Mutating a nanobody against an archaeal acetyltransferase

The target was an acetyltransferase from Archaea, possibly a single domain of it: MRSDSRFKNKGHRTKGKIDIGCDVWVGADSTILGGVNVGHGAIIGADSVVTKDVEPYSIVAGNPAKHIKYRFSEKIRNQLLELKWWEWDEEKIERNKKFFSTDLREVDDVYSLIR

The starting nanobody, numbered sequentially along the chain rather than by an antibody scheme, was: QVQLVESGGGVVQAGGSLRLSCAASGSVDDDDIMAWYRQAPGNVRRLVAAILLVISSKNYEDSVRGRFTISRDNAENTVSLQMNSLKPEDTAIYYCNVKSLGFPSGSAGQSWGQGTQVTVSS

Predicted structure:
Amino acid sequence: MRSDSRFKNKGHRTKGKIDIGCDVWVGADSTILGGVNVGHGAIIGADSVVTKDVEPYSIVAGNPAKHIKYRFSEKIRNQLLELKWWEWDEEKIERNKKFFSTDLREVDDVYSLIR
Amino acid sequence: QVQLVESGGGVVQAGGSLRLSCAASGSVDDDDIMAWYRQAPGNVRRLVAAILLVISSKNYEDSVRGRFTISRDNAENTVSLQMNSLKPEDTAIYYCNVKSLGFPSGSAGQSWGQGTQVTVSS
């Protein structure tokens, strides 16, 4: 399964240079303008035109795309960015299965899940 | 934990229509993604249509655009797929899916129904 590369490039319409983080979902027929950075875990709705950088774990949509909401609280988003789980090797992923199977909207502190 | 039950599959002549329904039991968050996938014999499961619930943002596979419509009935916690102008190549098992955006990785937060068969005869 190639979820990471599909998430990075799904719905990509622009030919310019862009930087898309890990675990990004891009809705169909969206355009991301050149020079835009899309943060890790961002969600871009279908038929969107992304003209500015997208913050990590932000849900955006529209033409021009606007911020709708964050997937997680600010504390949790900051902890995920510190952890950089997308850089973990297989051994670290394997020992942290609980982290990957926990709904982070329901926790106060991600570090309590990390081994 | 979300449980998904699909209905509405069956056998139909080419050019015909079917409406699939997916009932979700349990909580589906407004920022989650609900979707229909399909799997033809010998092939991988592929996305057909998806809806980002918070804004009703809809995706379609190119081959179904203009023929299929995904929609949500908020009063019934149900997602439907209206399939018009059906073709033999639409024959597949159709699976309902919820992708929770509460999990760190996109693959970890998914729930699947058992699938419903759609057969389009020529």

All structures and changes in binding described here were predicted, not measured.

The first trial was Ser105Leu in CDR3, where the serine rested against the target's helical residues Trp85 and Phe100. In predicted binding, it was neither a gain nor a loss relative to the starting design, which remained the reference for comparison. Leucine met the same rings, so the extra hydrophobic bulk apparently added little.

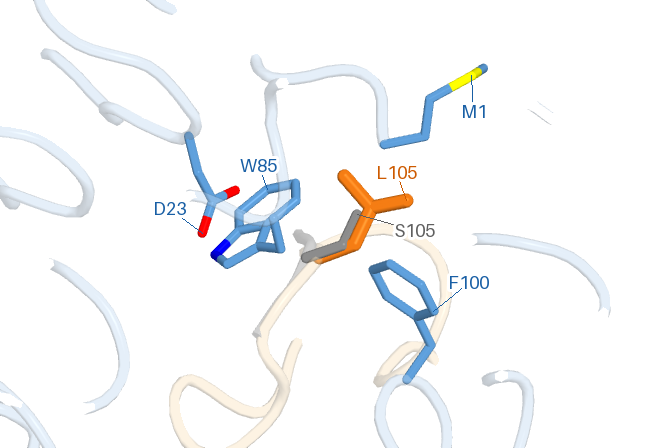
Ser105Leu is shown near the target's Trp85 and Phe100, with the old side chain gray, the new one orange and target residues blue. The close-ups each come from a single predicted structure, whose polar contacts are dashed; only those that persist from model to model count as bonds in the text.

Trial 2 combined Lys58Asp and Asn59Leu in CDR2. Lys58 only grazed the target's Ala46, while Asn59 lay against its Trp25, Gly27 and Ala28 and hydrogen-bonded to the Ala28 backbone. Under this pair, predicted affinity went down, and both were discarded. Asp58 still grazed Ala46, and Leu59 touched only Ala28, without the hydrogen bond. Leucine may have fitted poorly there, but the charge reversal at 58 could also have contributed.

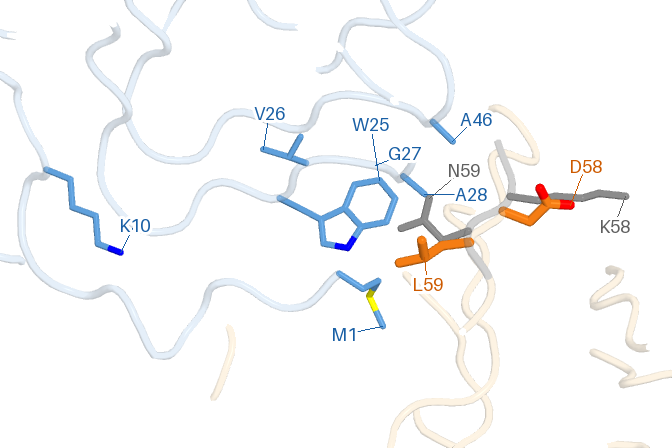
Lys58Asp and Asn59Leu are shown with the target's Trp25, Gly27, Ala28 and Ala46.

Trial 3 was Gly106Leu in CDR3, where the glycine's backbone hydrogen-bonded to the target's Asp23. The variant was predicted to be a better binder and became the reference. Leucine kept that bond and laid its side chain against Asp23 and Ile43 of the target, probably covering surface that glycine had left bare.

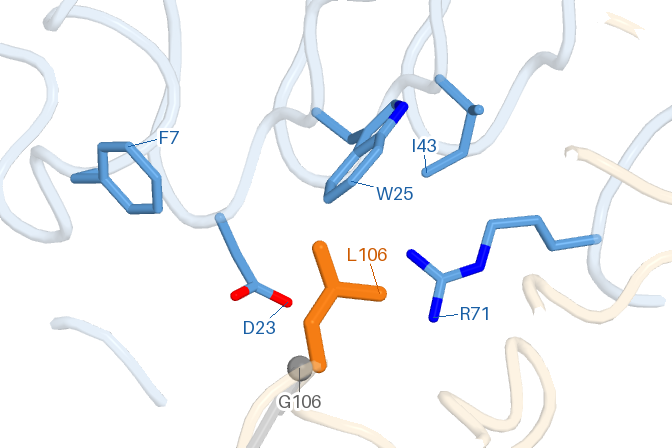
Gly106Leu is shown with the target's Asp23, Trp25 and Ile43.

Trial 4, Pro104Asp, replaced a CDR3 proline nestled among the target's Phe99, Phe100 and Leu104. This variant was dropped, as it was predicted to bind far worse. It could not be placed reliably on the target, so its contacts were unknown. Burying a carboxylate among hydrophobic side chains would be costly, and the loop may also have needed proline's rigidity.

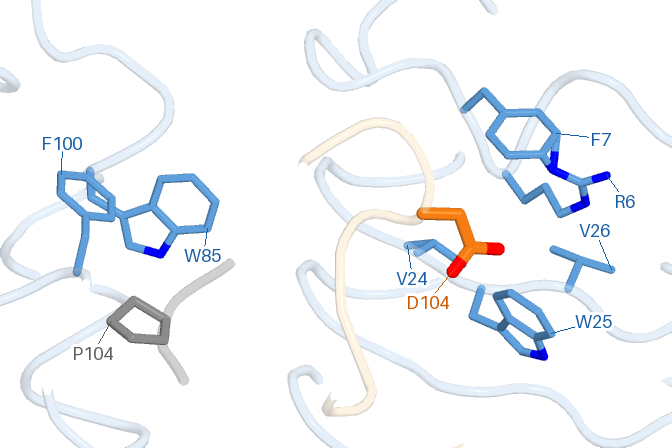
Pro104Asp, laid onto the earlier design's pose, is shown near the target's Trp25, Trp85 and Phe100.

Trial 5 was Ser105Asp, at a serine that touched the target's Trp85 in the current reference. Predicted binding trailed that of the reference, and serine stayed. The aspartate contacted Trp85 and Phe100 but came close to the target's Asp23. Its short side chain may have left the carboxylate little freedom to escape both the rings and the like charge.

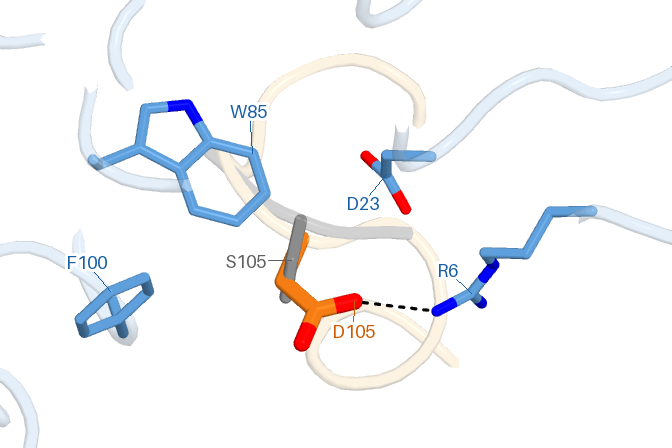
Ser105Asp is shown with the target's Asp23, Trp85 and Phe100.

In trial 6, Ser57Arg replaced a CDR2 serine that hydrogen-bonded to the backbone of the target's Ala46. Predicted recognition of the target was intact but no better, so the reference stood. Arginine stretched across the target's Gly45, Ala46 and Ala61 and bonded to the backbones of Ala46 and Asp47. The cost of ordering and desolvating a long, charged side chain may have offset these additions.

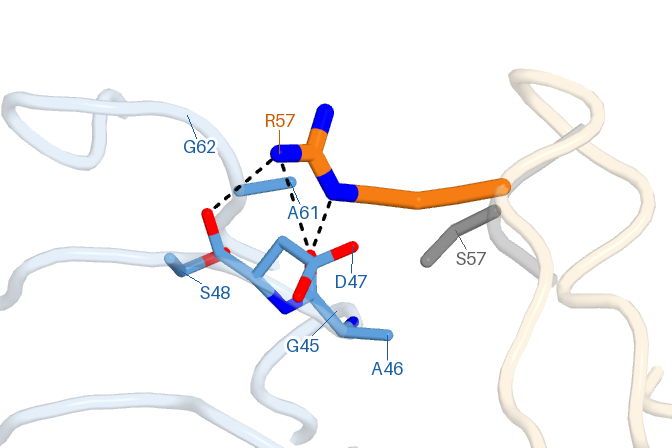
Ser57Arg is shown with the target's Gly45, Ala46, Asp47 and Ala61.

Trial 7 was Asp31Phe in CDR1, where the aspartate lay against the target's Lys69 and formed a salt bridge with it. The mutation was predicted to be neither an advance nor a setback and was not kept. Phenylalanine found no stable partner; the binder's Asp29 also lost its salt bridge to the target's Arg105, and Leu106 came away from Ile43. That these losses cost so little suggested the CDR1 salt bridges were contributing only modestly.

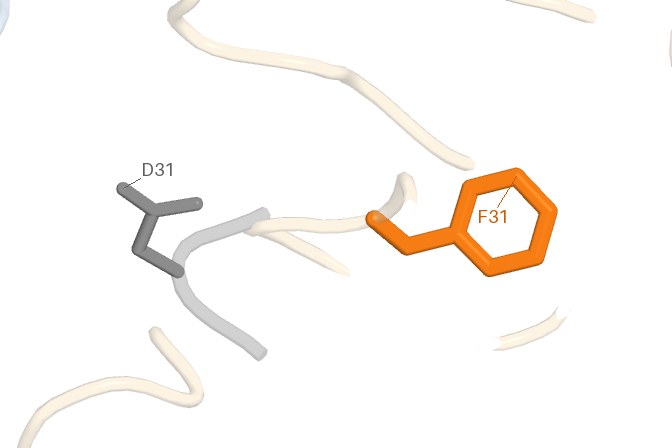
Asp31Phe is shown with the old binder laid onto the new pose and no target residue near enough to be drawn.

Trial 8 paired Lys99Arg with Leu106Pro in CDR3. Lys99 just brushed the target's Trp25, whereas Leu106 touched its Asp23 and Ile43 and bonded to Asp23 through the backbone. Modelled affinity fell, and neither mutation was retained. Arg99 brushed Trp25 as lysine had, but Pro106 held no lasting contact. Proline, which has no backbone NH to donate, was the likelier cause, though it was not tested alone.

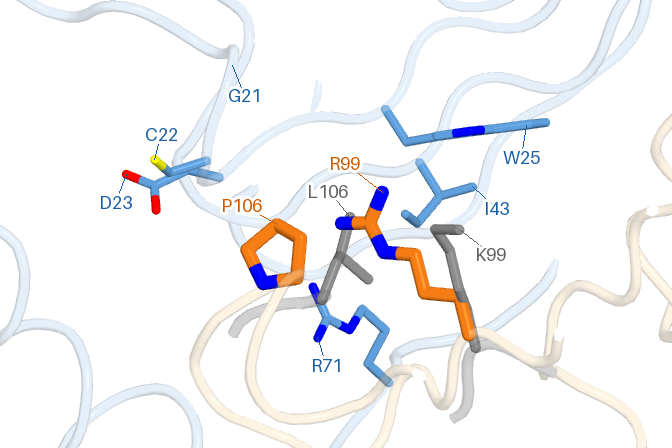
Lys99Arg and Leu106Pro are shown with the target's Asp23, Trp25 and Ile43.

Trial 9 brought together Ile55Arg in CDR2 and Gly102Phe in CDR3. Ile55 sat against the target's Ile68, and Gly102 made a backbone-to-backbone hydrogen bond with its Leu104. The prediction was for a far worse binder, and the pair was rejected. No trustworthy bound arrangement emerged. Arginine put a charge at a hydrophobic contact, and phenylalanine added bulk where the backbones approached closely; either or both could have been responsible.

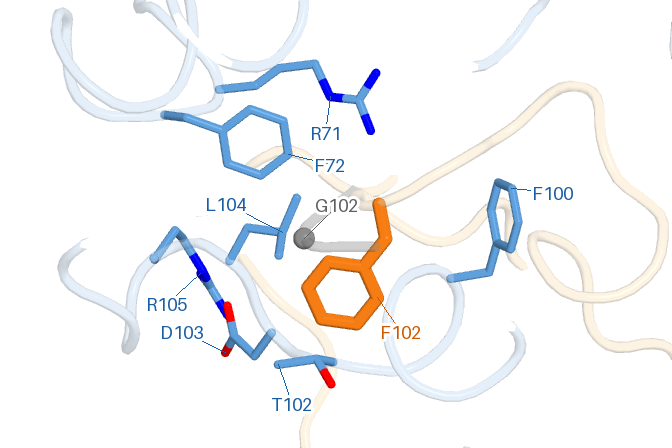
Gly102Phe is shown with the target's Arg71, Phe100, Leu104 and Arg105.

Trial 10 combined Asp32Asn in CDR1 with Phe103Asn in CDR3. Asp32 formed a salt bridge with the target's Arg105, while Phe103 lay along the target's Ser101, Thr102 and Asp103 and bonded through its backbone to Arg71. This variant was a keeper, predicted to bind better, and became the reference. Asn103 retained the Arg71 bond and added hydrogen bonds to the target backbone at Phe100 and Ser101. Asn32 had no persistent contact, and the binder's Ser100 lost its hydrogen bond to Arg105. An amide plausibly suited that polar stretch better than a phenyl ring, but the credit belonged to the pair.

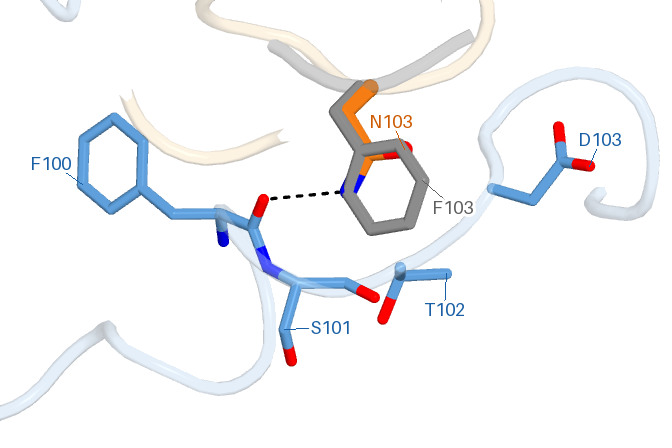
Phe103Asn is shown with the target's Phe100, Ser101, Thr102 and Asp103.

Trial 11 was Ile33Arg, at a CDR1 residue resting on Trp25 in a strand of the target. Predicted binding fell far behind that of the reference, so isoleucine stayed. Arginine still reached Trp25, and Leu106 gained contact with the target's Arg71, but the binder's Ala50, Leu52 and Leu101 lost contact with Trp25, Ile43 and Arg71, respectively. The long, charged side chain seemed to have disturbed a largely hydrophobic cluster.

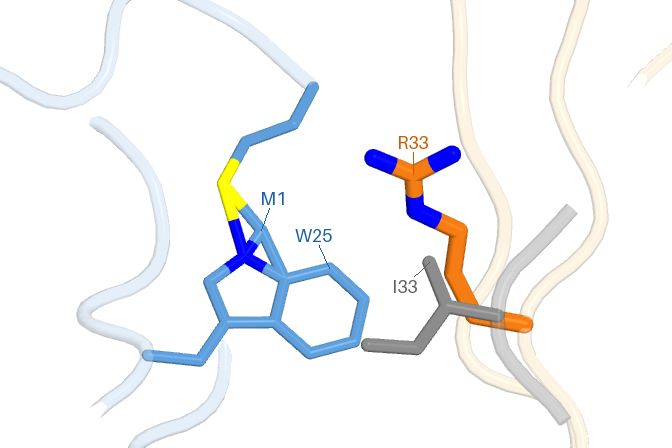
Ile33Arg is shown with the target's Met1 and Trp25.

Trial 12 repeated Ser57Arg on the newer reference, where the serine still bonded to the target's Ala46 backbone. Predicted recognition was again unchanged, and the mutation was left out. Arginine made the same contacts as before, while the binder's Ala50 slipped off the target's Trp25. Once more, a broader footprint here did not seem to pay.

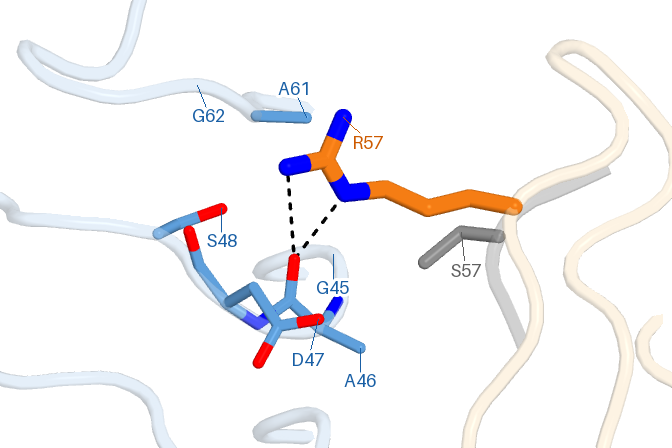
Ser57Arg is shown beside the target's Gly45, Ala46, Asp47 and Ala61.

Trial 13 was Asn59Gly in CDR2, where asparagine touched the target's Gly27 and Ala28 and hydrogen-bonded to the Ala28 backbone. In predicted binding, this was an improvement, and it became the reference. Glycine only skimmed the target's Phe7, Ala28 and Ala46, while the binder's Ile33 gained contact with Ile43. The local contacts did not explain the gain; perhaps a smaller residue relieved crowding, which would also fit the earlier result with leucine.

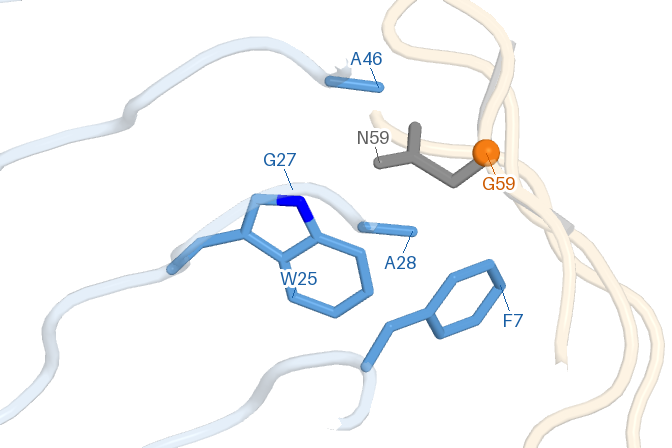
Asn59Gly is shown with the target's Phe7, Gly27, Ala28 and Ala46.

Trial 14, Ser105Ala, removed the hydroxyl from the CDR3 serine lying against the target's Trp85 and Phe100. Computed affinity held steady, and the reference was unchanged. Alanine touched both rings, suggesting that the hydroxyl was dispensable.

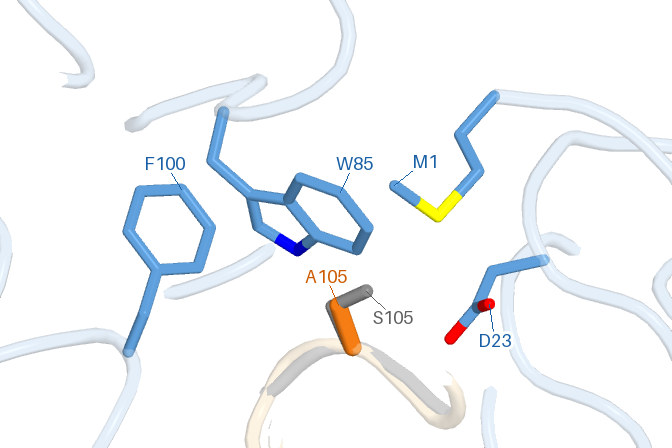
Ser105Ala is shown with the target's Trp85 and Phe100.

Trial 15 was Leu101Asp in CDR3. The leucine leaned on the target's Ile43 and Arg71, with a backbone hydrogen bond to the latter. The variant was predicted to be a far worse binder and was set aside. Aspartate kept the Arg71 contacts and formed a salt bridge with the target's Arg105, but no longer touched Ile43. The binder's Asp29 lost its own bridge to Arg105, and Asn103 its bond to the target's Phe100. The new ion pair apparently could not replace the hydrophobic packing.

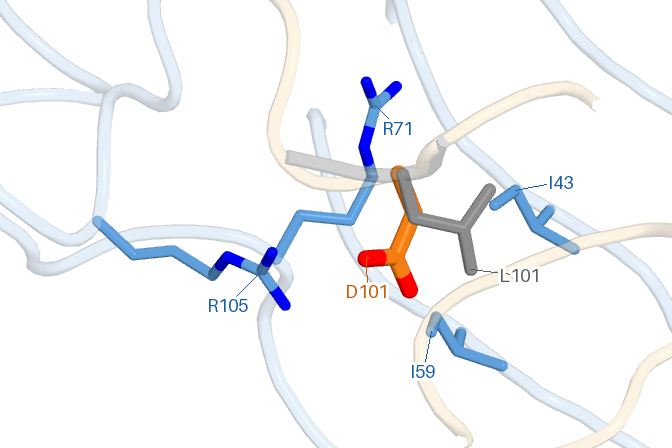
Leu101Asp is shown with the target's Ile43, Ile59, Arg71 and Arg105.

Trial 16, Ser107Ala, altered a CDR3 residue in only glancing contact with the target's Ser3 and Asp23. The prediction showed no gain and no loss, so serine remained. Alanine just grazed Asp23, consistent with a peripheral position where a small change mattered little.

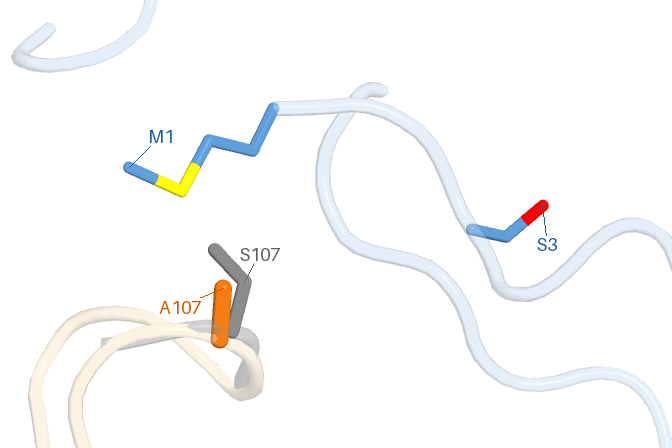
Ser107Ala is shown with the target's Met1 and Ser3.

Trial 17 was Ala50Asn in CDR2, where alanine met the target's Phe7 and Trp25. Predicted binding resembled that of the reference, and alanine was retained. Asparagine kept Trp25 but not Phe7. The binder's Leu106 gained contact with Trp25, while Leu47 and Lys99 lost it and Ile33 left the target's Ile43. The cluster seemed able to rearrange around a modest, uncharged substitution.

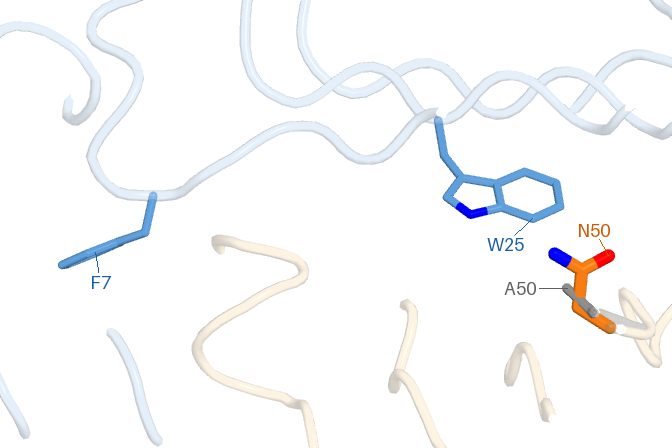
Ala50Asn is shown with the target's Phe7 and Trp25.

Trial 18 tested Ser105Glu at the serine beside the target's Trp85 and Phe100. Modelled recognition was intact, without improvement, and the reference stood. Glutamate touched both rings and, like aspartate, approached the target's Asp23, while the binder's Ile33 lost contact with Ile43. Like charge alone therefore did not explain the aspartate result. The longer side chain may have positioned its carboxylate more comfortably, although the two were tested on different references.

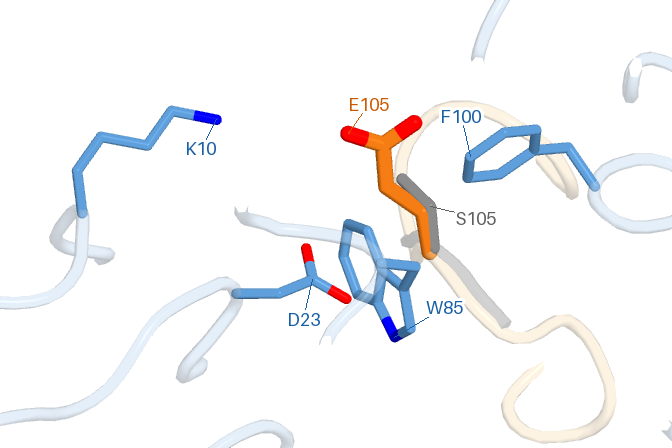
Ser105Glu is shown with the target's Asp23, Trp85 and Phe100.

Trial 19 was Gly59Ser, at the CDR2 glycine that lightly touched the target's Phe7, Ala28 and Ala46. In predicted binding, it was neither a gain nor a loss, so glycine stayed. Serine contacted Phe7 and Ala28 and restored the hydrogen bond to the Ala28 backbone, while the binder's Ile33 lost contact with the target's Ile43. Small size seemed to matter more here than that bond.

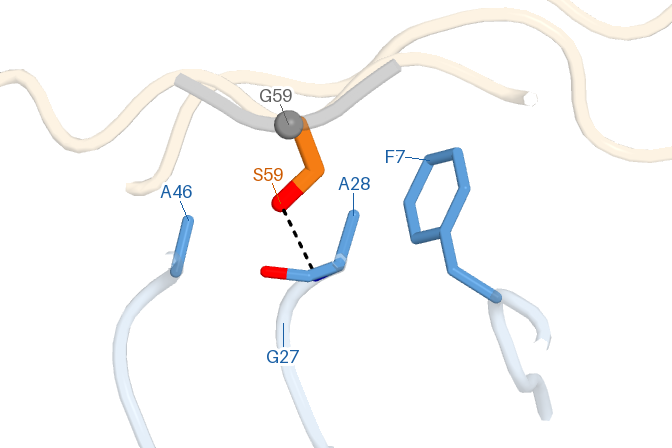
Gly59Ser is shown with the target's Phe7, Gly27 and Ala28.

The best design overall was the one from trial 13, carrying Asp32Asn, Asn59Gly, Phe103Asn and Gly106Leu. It was predicted to bind far better than the starting nanobody, with a confidently modelled interface.

Its sequence was: QVQLVESGGGVVQAGGSLRLSCAASGSVDDDNIMAWYRQAPGNVRRLVAAILLVISSKGYEDSVRGRFTISRDNAENTVSLQMNSLKPEDTAIYYCNVKSLGNPSLSAGQSWGQGTQVTVSS

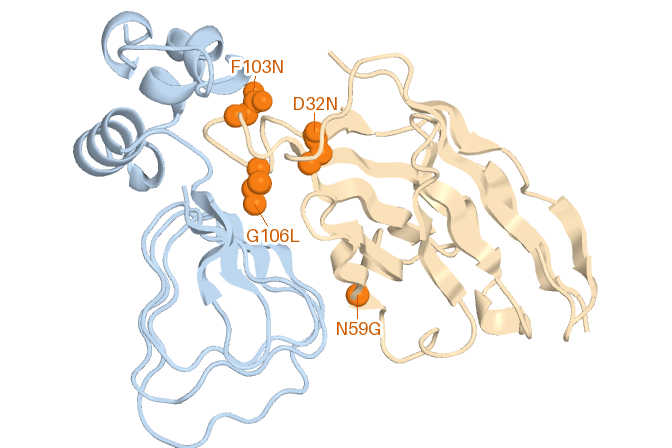
The whole final complex is shown with the target pale blue, the binder pale orange and the side chains that differ from the start as orange spheres.

Taken together, the predictions favored hydrophobic side chains on the target's nonpolar patches: the binder's Ile33 on Trp25 and Ile43, Leu101 and Leu106 on Ile43, and Pro104 among the target's Phe99, Phe100 and Leu104. They also favored a CDR3 backbone able to hydrogen-bond to the target's Asp23, Arg71 and Leu104. Asparagine at binder position 103, tested only together with Asn32, appeared to suit the nearby target backbone, and position 59 did best with glycine or serine.

The predictions argued most strongly against arginine at binder position 33 and aspartate at 101 or 104, and more mildly against aspartate at 105, which otherwise tolerated leucine, alanine and glutamate. Paired mutations gave reason to be wary of proline at 106, leucine at 59, and replacing Ile55 or Gly102. Extra contacts at 57 brought no predicted benefit, and the CDR1 salt bridges at 31 and 32 appeared expendable.